Researcher: The target is an HTH HARE-type domain-containing protein: MSKYDQAAIEAVELIYQGATNSPVEAWDIATSELFGKGSWGQKKGCPKNAFLGLCEEGCIEGIPKGLYNTRRKSKNKDYAIKAVKLIKVQPNLLENIKELWNKVTNNSGISHNHQMDVVKALSKKNYIQG

The starting binder is an antibody Fv: VH: QVQLQESGPGLVKPSETLSLTCTVSGFTDDIRFVHWVRQAPGKGLEWLGVIASTGYANYNTPFTSRLTISVDTSKNQFSLKLSSVTAADTAVYYCARAKRFAFAHWGQGTLVTVSS VL: EIVLTQSPDFQSVTPKEKVTITCRASQSVGTNLHWYQQKPDQSPKLLIKHASQSASGIPSRFSGSGSGTDFTLTINSLEAEDAATYYCQQSYSTQTTFGQGTKLEIK

Predicted starting complex, target first:
């Protein structure tokens, strides 16, 4: 389990416990604890934008649909949403992140950078709606 | 089974600090969260705050100047300190665990009386 | 602060009757509204979560409904053991609040 798996779980749990109602703040708290405040690990955009994209689209049970991410354009949101849809049809993709990423990117050869770690962690915890 | 148990002095003098401990067991969560709720005699429930086992805390706004919640993860103990107490702080103090926002598990509560 | 106002404050009720308790929020809380039962000298017990979902082990005579600002706890065919004080709680805000309580007594 990567630190980004842990960050996604903690961020959702901070919201579920009412410690914060902001997905941005929840992600910043979780990644500060795991990587250190201001670190490169905390600043990594790919997993952050995947997480916030799931939140914005209402894909996480108990987190309202909304505009949470300050970045206006991110393909990582689209990748995360597509992954959620694919897992609902083919749940065994949770066991093969490489295959999941290849399907999400249409075998484009784009390097995976922890976006699917977020999707897998939340799916296995049953935090994904539906 | 998830269990929470409050402990601490039942009597505290005005202007002093109320100090309580919640000892927890049976939590299977990756991160343990403990809430504090109090109830003055004959009155309703009042949420005080929440703390994660990582040390992150969020307090009910009126209490932010007087309330400190802390954790000792090696002992599974979550502590509450409320400074500058008055008779209005006399209450049964509960610790509780929420599951997706709702308080599913409660301690038995401990009465703290603020009196000279 | 989101204020929850329960009605009635007190009700004397007859066994086997249907009892309805309301909770009104000062602003919309969606379905982030939960119900608790508290018997004398006991801790609160979760009955209904997220407006309408029964908590584990709760008798089917308890049900919840509503969304937004208006919520109802219903007890179908009241039993003597249901004499207690009932509280609603909103979790829409990180500043969670409770209603003032509704006390039910058995005639």
């Amino acid at each position: 389990m990567s630190k980004y798996d842990q960050a996604a779980i903690e961020a959702v749990e901070l919201i579920y416990q009412g410690a914060t109602n902001s997905p941005v703040e929840a992600w910043d708290i979780a990644t500060s604890e795991l990587f250190g405040k201001g670190s490169w690990g905390q600043k990594k955009g790919c997993p952050k934008n995947a997480f916030l994209g799931l939140c914005e689209e209402g894909c996480i049970e108990g987190i309202p649909k909304g505009l949470y991410n300050t970045r206006r354009k991110s393909k990582n949101k689209d990748y995360a949403i597509k992954a959620v849809k694919l897992i609902k049809v083919q749940p065994n993709l949770l066991e093969n992140i490489k295959e999941l990423w290849n399907k999400v990117t249409n075998n484009s050869g784009i390097s995976h950078n922890h976006q699917m770690d977020v999707v897998k962690a939340l799916s296995k915890k049953n935090y994904i709606q539906g | 089974q998830v269990q929470l148990q409050e402990s601490g002095p039942g009597l505290v003098k005005p202007s002093e600090t109320l100090s309580l401990t919640c000892t927890v067991s049976g939590f299977t969560d990756d991160i343990r969260f403990v809430h504090w709720v109090r109830q003055a005699p004959g009155k309703g429930l009042e949420w005080l705050g929440v703390i994660a086992s990582t040390g992150y805390a969020n307090y009910n706004t009126p209490f932010t100047s007087r309330l400190t919640i802390s954790v000792d993860t090696s002992k599974n103990q979550f502590s509450l300190k409320l400074s500058s107490v008055t008779a209005a702080d006399t209450a049964v103090y509960y610790c509780a665990r929420a599951k997706r926002f709702a308080f599913a598990h409660w301690g038995q509560g401990t009465l703290v009386t603020v009196s000279s | 602060e989101i204020v929850l106002t329960q009605s009635p404050d007190f009700q004397s009720v007859t066994p086997k009757e249907k009892v309805t308790i309301t909770c009104r929020a000062s602003q919309s809380v969606g379905t982030n509204l939960h119900w608790y039962q508290q018997k004398p000298d006991q801790s609160p017990k979760l009955l209904i979560k997220h407006a309408s979902q029964s908590a584990s082990g709760i008798p089917s005579r308890f049900s919840g409904s509503g969304s937004g600002t208006d919520f109802t706890l219903t007890i179908n065919s009241l039993e003597a053991e249901d004499a207690a004080t009932y509280y609603c709680q909103q979790s829409y805000s990180t500043q969670t609040t409770f209603g003032q309580g509704t006390k039910l007594e058995i005639k």

Where do they meet?

Modeller: Mainly along the target helix carrying Glu10 to Gln17 and the loop after it. Binder residues take H: or L: for the heavy or light chain, target residues have no prefix, and numbering is sequential along each chain. All structures and binding changes are computed predictions, not measurements.

Researcher: What does H:I31L do?

Modeller: It ranks better than the start and becomes the incumbent, the design that later substitutions build on. Isoleucine and leucine both rest against Glu10, so the contacts don't explain the gain.

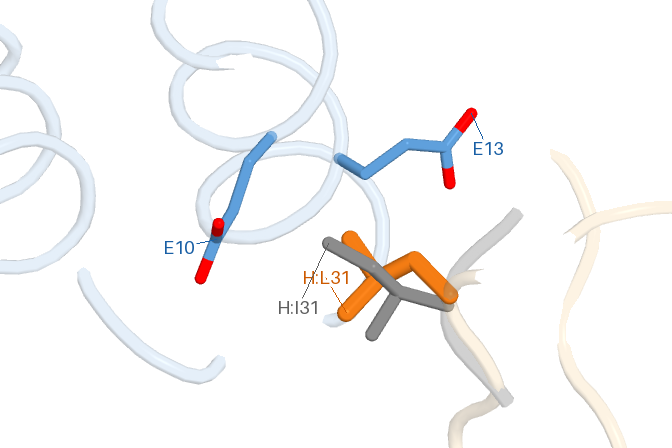
H:I31L near Glu10 and Glu13, with the old side chain gray, the new one orange and target residues blue. In every panel, a dashed line is a polar contact in that particular model; the description keeps to bonds found in a majority of the models.

Researcher: And H:V50I?

Modeller: That is expected to hurt, so valine stays. H:Val50 only grazes Gln17 and Ala19, whereas isoleucine presses against Gln17, and H:Asn58 loses its hold on Gly18 and Ala19. The extra methyl group may crowd this spot.

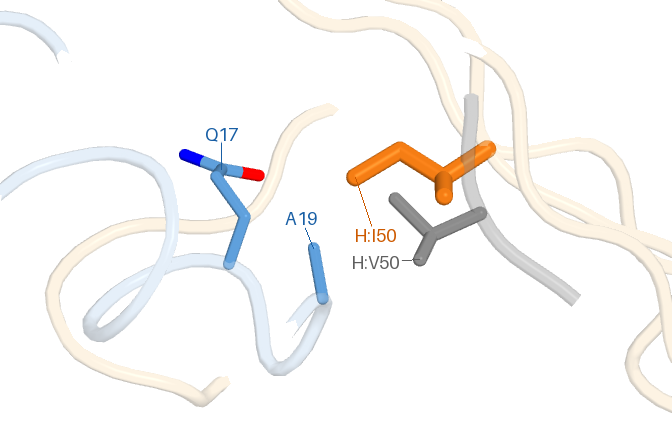
H:V50I beside target Gln17 and Ala19.

Researcher: What about H:R100W with L:T94H?

Modeller: The pair ranks far worse and is dropped. In the incumbent, H:Arg100 forms a salt bridge with Glu61, hydrogen-bonds to the Asn126 backbone and lies against Tyr16 and Tyr127, while L:Thr94 touches Gly18, Thr20 and Asn21. The variant cannot be placed reliably. Losing the charge pair is a plausible cause, but either substitution could be responsible.

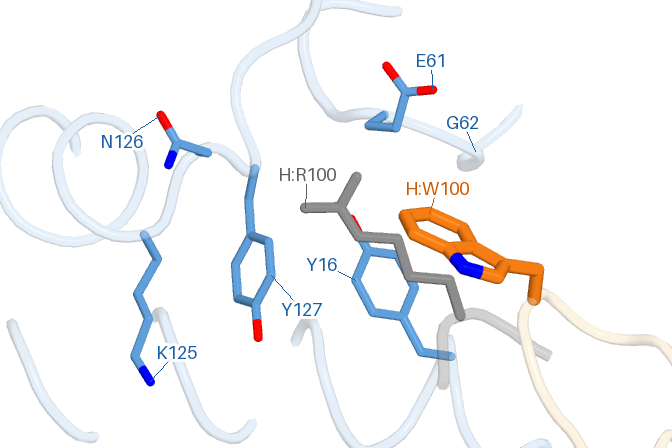
H:R100W with target Tyr16, Glu61, Asn126 and Tyr127.

Researcher: How do H:H35Q and H:T54K fare together?

Modeller: They are predicted to weaken binding, and neither is kept. H:Lys54 adds a salt bridge to Glu33, which threonine simply touches, and H:Gln35 bonds to the backbone of Gln17, histidine's partner residue. However, H:Leu31 leaves Glu10, and H:Phe33 leaves Glu13 and Leu14. That lost helix packing may outweigh the new bonds.

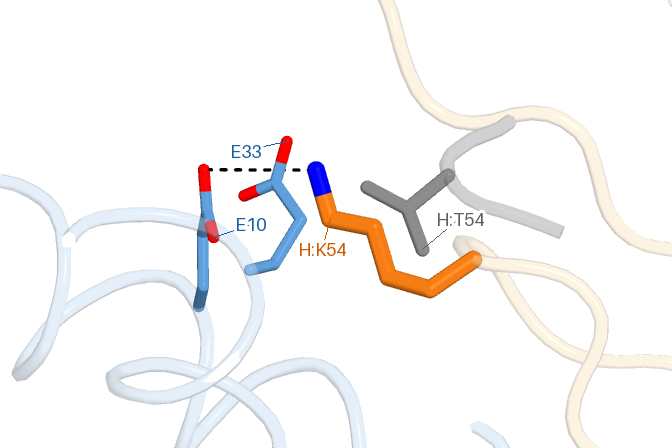
H:T54K with target Glu10 and Glu33.

Researcher: What happens with H:D30R?

Modeller: This substitution is predicted to strengthen binding and joins the incumbent. H:Asp30, near Glu13 and Lys125 at the start, has no consistent partner once H:Leu31 is present. Arginine reaches Gln6 and Leu34 and forms a salt bridge with Glu10, while H:Leu31 gains Leu14. A long, positive side chain seems to suit this acidic patch.

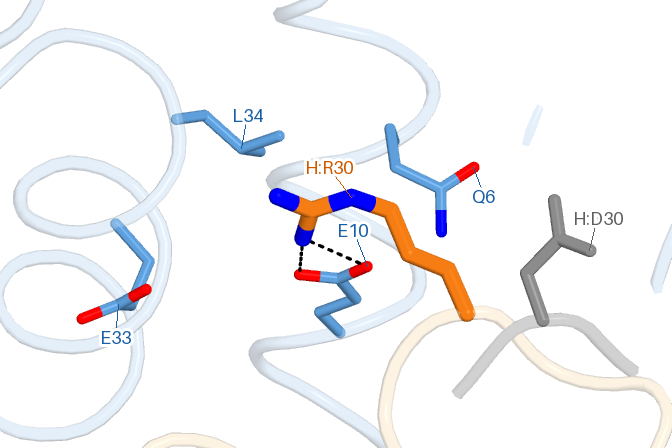
H:D30R among target Gln6, Glu10, Glu33 and Leu34.

Researcher: And H:F101W?

Modeller: It ranks worse, so the incumbent stands. H:Phe101 contacts Ile15, Tyr16 and Gly62, and its backbone bonds to that of Tyr16. Tryptophan still bonds to the Tyr16 backbone but shifts onto Gln17 and Gly18. H:Arg100 loses Asn126 and Tyr127, and L:Thr94 loses Gly18. The larger ring may not fit where phenylalanine sits.

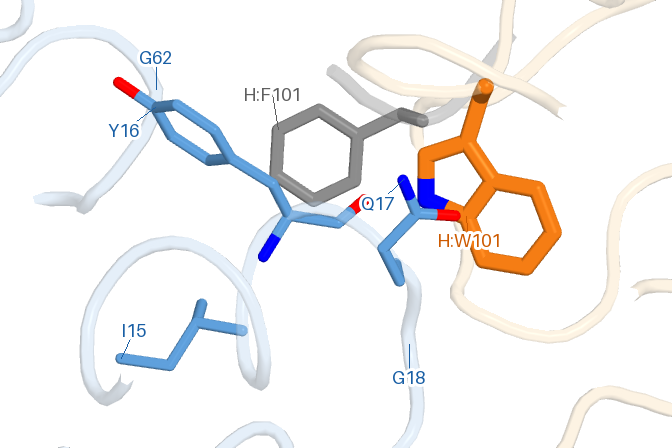
H:F101W with target Ile15 to Gly18 and Gly62.

Researcher: What does H:R30W do?

Modeller: It is expected to hurt, and arginine stays. Tryptophan lies against Met1, Gln6 and Ile9 but gives up the Glu10 salt bridge, and neighbouring H:Asp29 loses its bridge to Lys125. This suggests that charge matters more here than size alone.

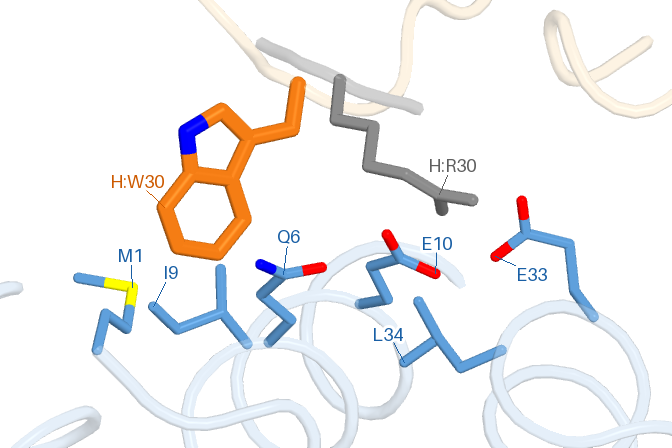
H:R30W near target Met1, Gln6, Ile9 and Glu10.

Researcher: How about H:F101M?

Modeller: Predicted binding is about unchanged, and the incumbent remains. Methionine trades phenylalanine's contacts for one with Gln17, and H:Arg100 again loses Asn126 and Tyr127. Those losses alone therefore can't explain tryptophan's result; a flexible chain may simply be easier to accommodate.

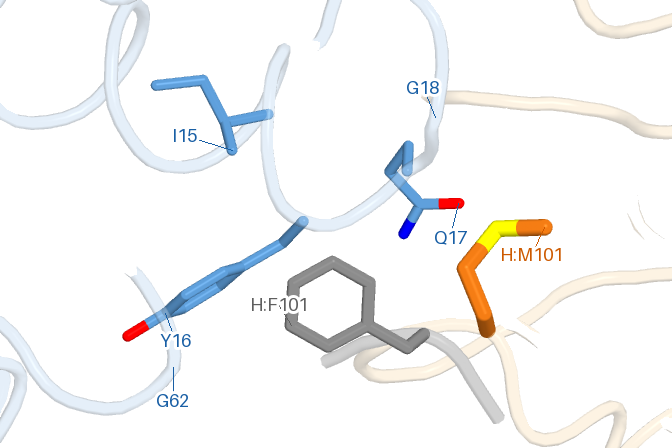
H:F101M with target Ile15 to Gly18 and Gly62.

Researcher: And H:A98R with H:F101R?

Modeller: This design ranks about level with the incumbent and is not adopted. H:Arg98 keeps alanine's backbone bond to Gln17, lies against that residue and adds bonds to the Tyr16 and Gln17 backbones. H:Arg101 touches Tyr16 and bonds to the Gly62 backbone, but lacks phenylalanine's Ile15 contact and Tyr16 bond. H:Asp29 also loses Lys125, so gains and losses may cancel.

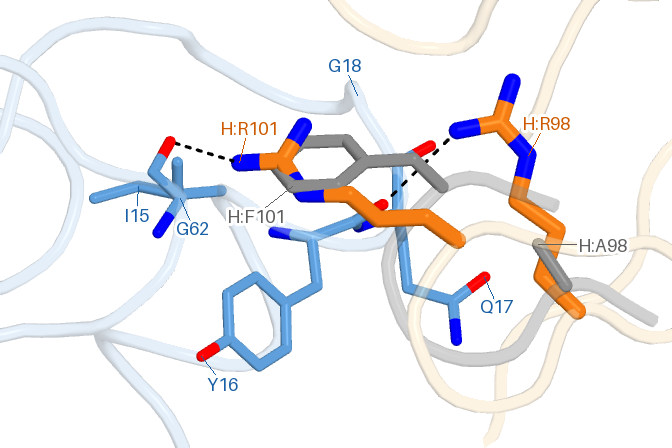
H:A98R and H:F101R around target Tyr16, Gln17 and Gly62.

Researcher: What about H:L31V with L:T94Q?

Modeller: Weaker binding is predicted, so both are set aside. The binder sits differently: H:Val31 meets Glu25 in place of Glu10 and Leu14, and L:Gln94 leaves the Gly18 loop for the stretch from Pro64 to Tyr68. With the whole pose altered, neither substitution can be singled out.

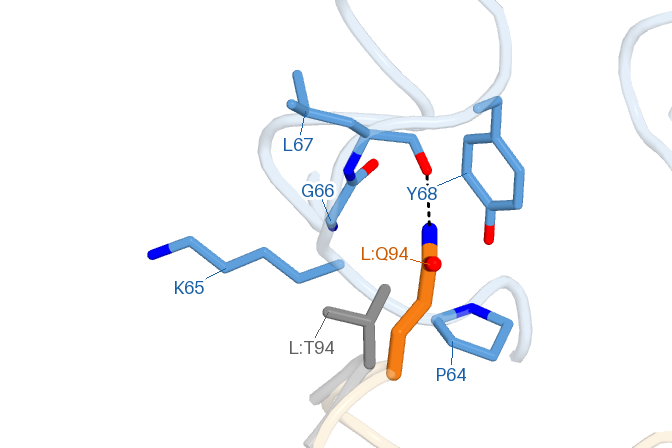
L:T94Q beside target Pro64 to Tyr68, with the old binder laid onto the new pose.

Researcher: How does L:T94I fare?

Modeller: It ranks worse, and threonine stays. Isoleucine keeps Gly18 and Thr20 but loses Asn21, while H:Phe101 loses Ile15 and its backbone bond to Tyr16. A small polar residue probably fits this loop more comfortably.

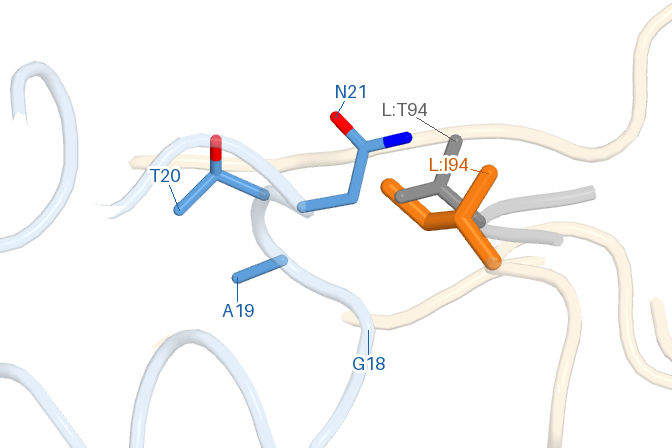
L:T94I against target Gly18 to Asn21.

Researcher: And H:Y56K?

Modeller: It is expected to make little difference, so tyrosine is retained. Both residues lie against Ala19 and Ile29, and lysine replaces a hydrogen bond to Glu25 with a salt bridge. Either seems able to offer a nonpolar stretch with a polar tip.

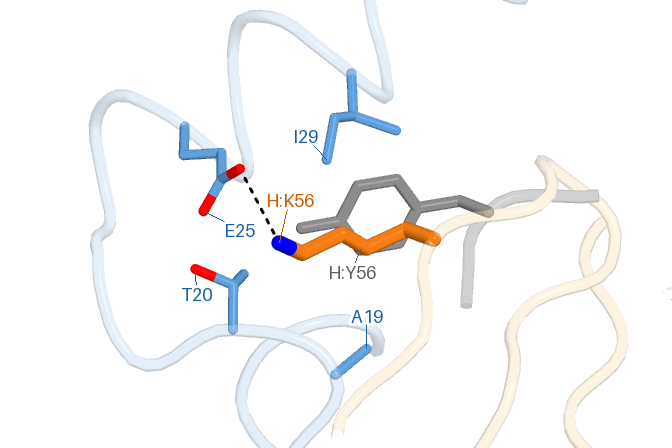
H:Y56K with target Ala19, Thr20, Glu25 and Ile29.

Researcher: What happens with H:F33Q?

Modeller: It is predicted to weaken binding greatly and is dropped. H:Phe33 covers Glu13, Leu14 and Gln17 on the helix. Glutamine instead touches and hydrogen-bonds to Asn21, with the binder repositioned. The ring may be what seats the antibody on the helix.

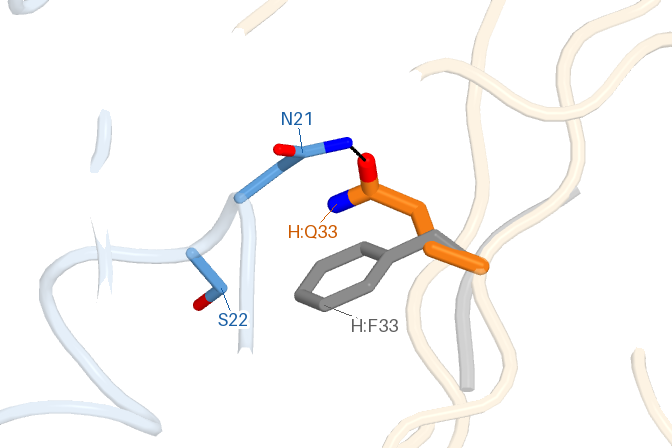
H:F33Q near target Asn21 and Ser22, with the old binder laid onto the new pose.

Researcher: And H:F33R?

Modeller: That ranks far worse too, so phenylalanine stays. No dependable pose emerges, leaving no new contacts to interpret. Even with Glu13 nearby, a positive charge apparently cannot replace the ring's hydrophobic packing.

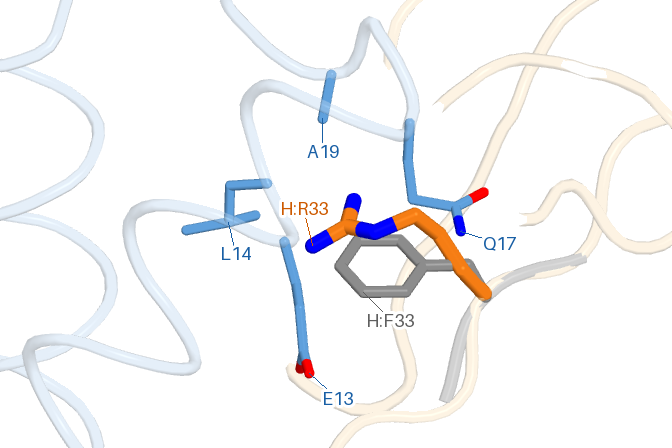
H:F33R laid onto the earlier design's pose, with target Glu13, Leu14, Gln17 and Ala19.

Researcher: What about H:A98R with H:F101Y?

Modeller: The pair is expected to help and enters the incumbent. H:Arg98 again adds bonds to the Tyr16 and Gln17 backbones. H:Tyr101 gives up Ile15 and the Tyr16 bond, but keeps phenylalanine's packing against Tyr16 and Gly62 and bonds to the Gly62 backbone. The earlier design with H:Arg98 differs only in having H:Arg101, so tyrosine is the better partner, perhaps because it combines a ring with a hydrogen-bond donor. Whether either substitution helps alone is unknown.

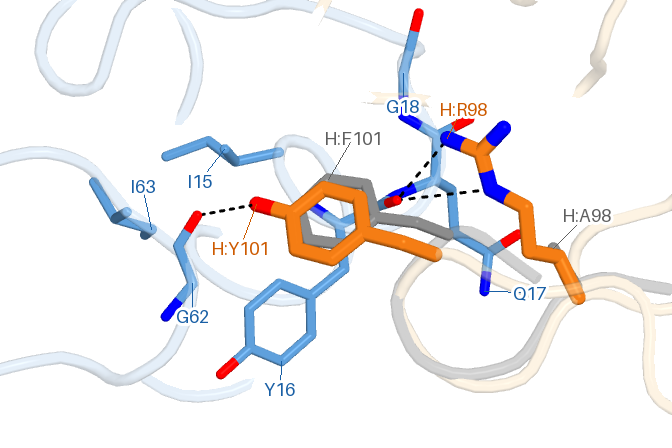
H:A98R and H:F101Y around target Tyr16, Gln17 and Gly62.

Researcher: Which design is best overall?

Modeller: The one carrying H:D30R, H:I31L, H:A98R and H:F101Y. It ranks far better than the start, with a confidently predicted interface: VH: QVQLQESGPGLVKPSETLSLTCTVSGFTDRLRFVHWVRQAPGKGLEWLGVIASTGYANYNTPFTSRLTISVDTSKNQFSLKLSSVTAADTAVYYCARRKRYAFAHWGQGTLVTVSS VL: EIVLTQSPDFQSVTPKEKVTITCRASQSVGTNLHWYQQKPDQSPKLLIKHASQSASGIPSRFSGSGSGTDFTLTINSLEAEDAATYYCQQSYSTQTTFGQGTKLEIK

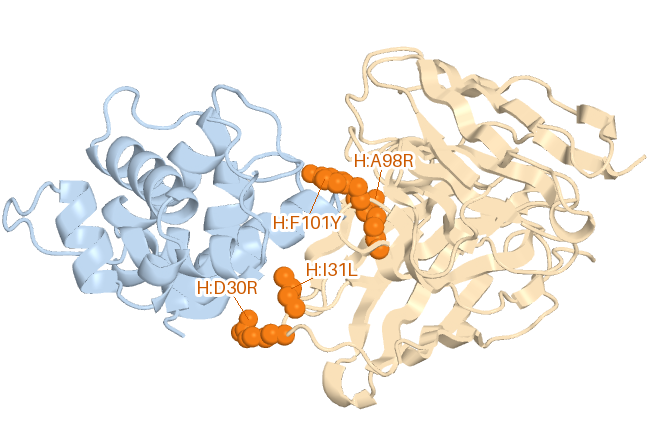
The final complex, with the target pale blue, the binder pale orange and side chains that differ from the start as orange spheres.

Researcher: So what does this target want from a binder?

Modeller: The predictions favor hydrophobic packing on the helix, above all from H:Phe33, with H:Leu31 alongside and positive H:Arg30 reaching Glu10 and, in the best design, Glu33. At the helix end, they favor H:Arg98 and H:Tyr101 together, bonding to the backbone at Tyr16, Gln17 and Gly62. Small, polar L:Thr94 suits the following loop, and heavy position 56 accepts tyrosine or lysine facing Glu25. H:Arg100 opposite Glu61 and H:His35 on Gln17 look worth keeping, though each is changed only as part of a pair.

The predictions argue against glutamine or arginine at heavy position 33, tryptophan at heavy positions 30 and 101, and extra bulk at H:Val50 or L:Thr94. They also suggest avoiding new polar bonds that come at the cost of packing on the helix.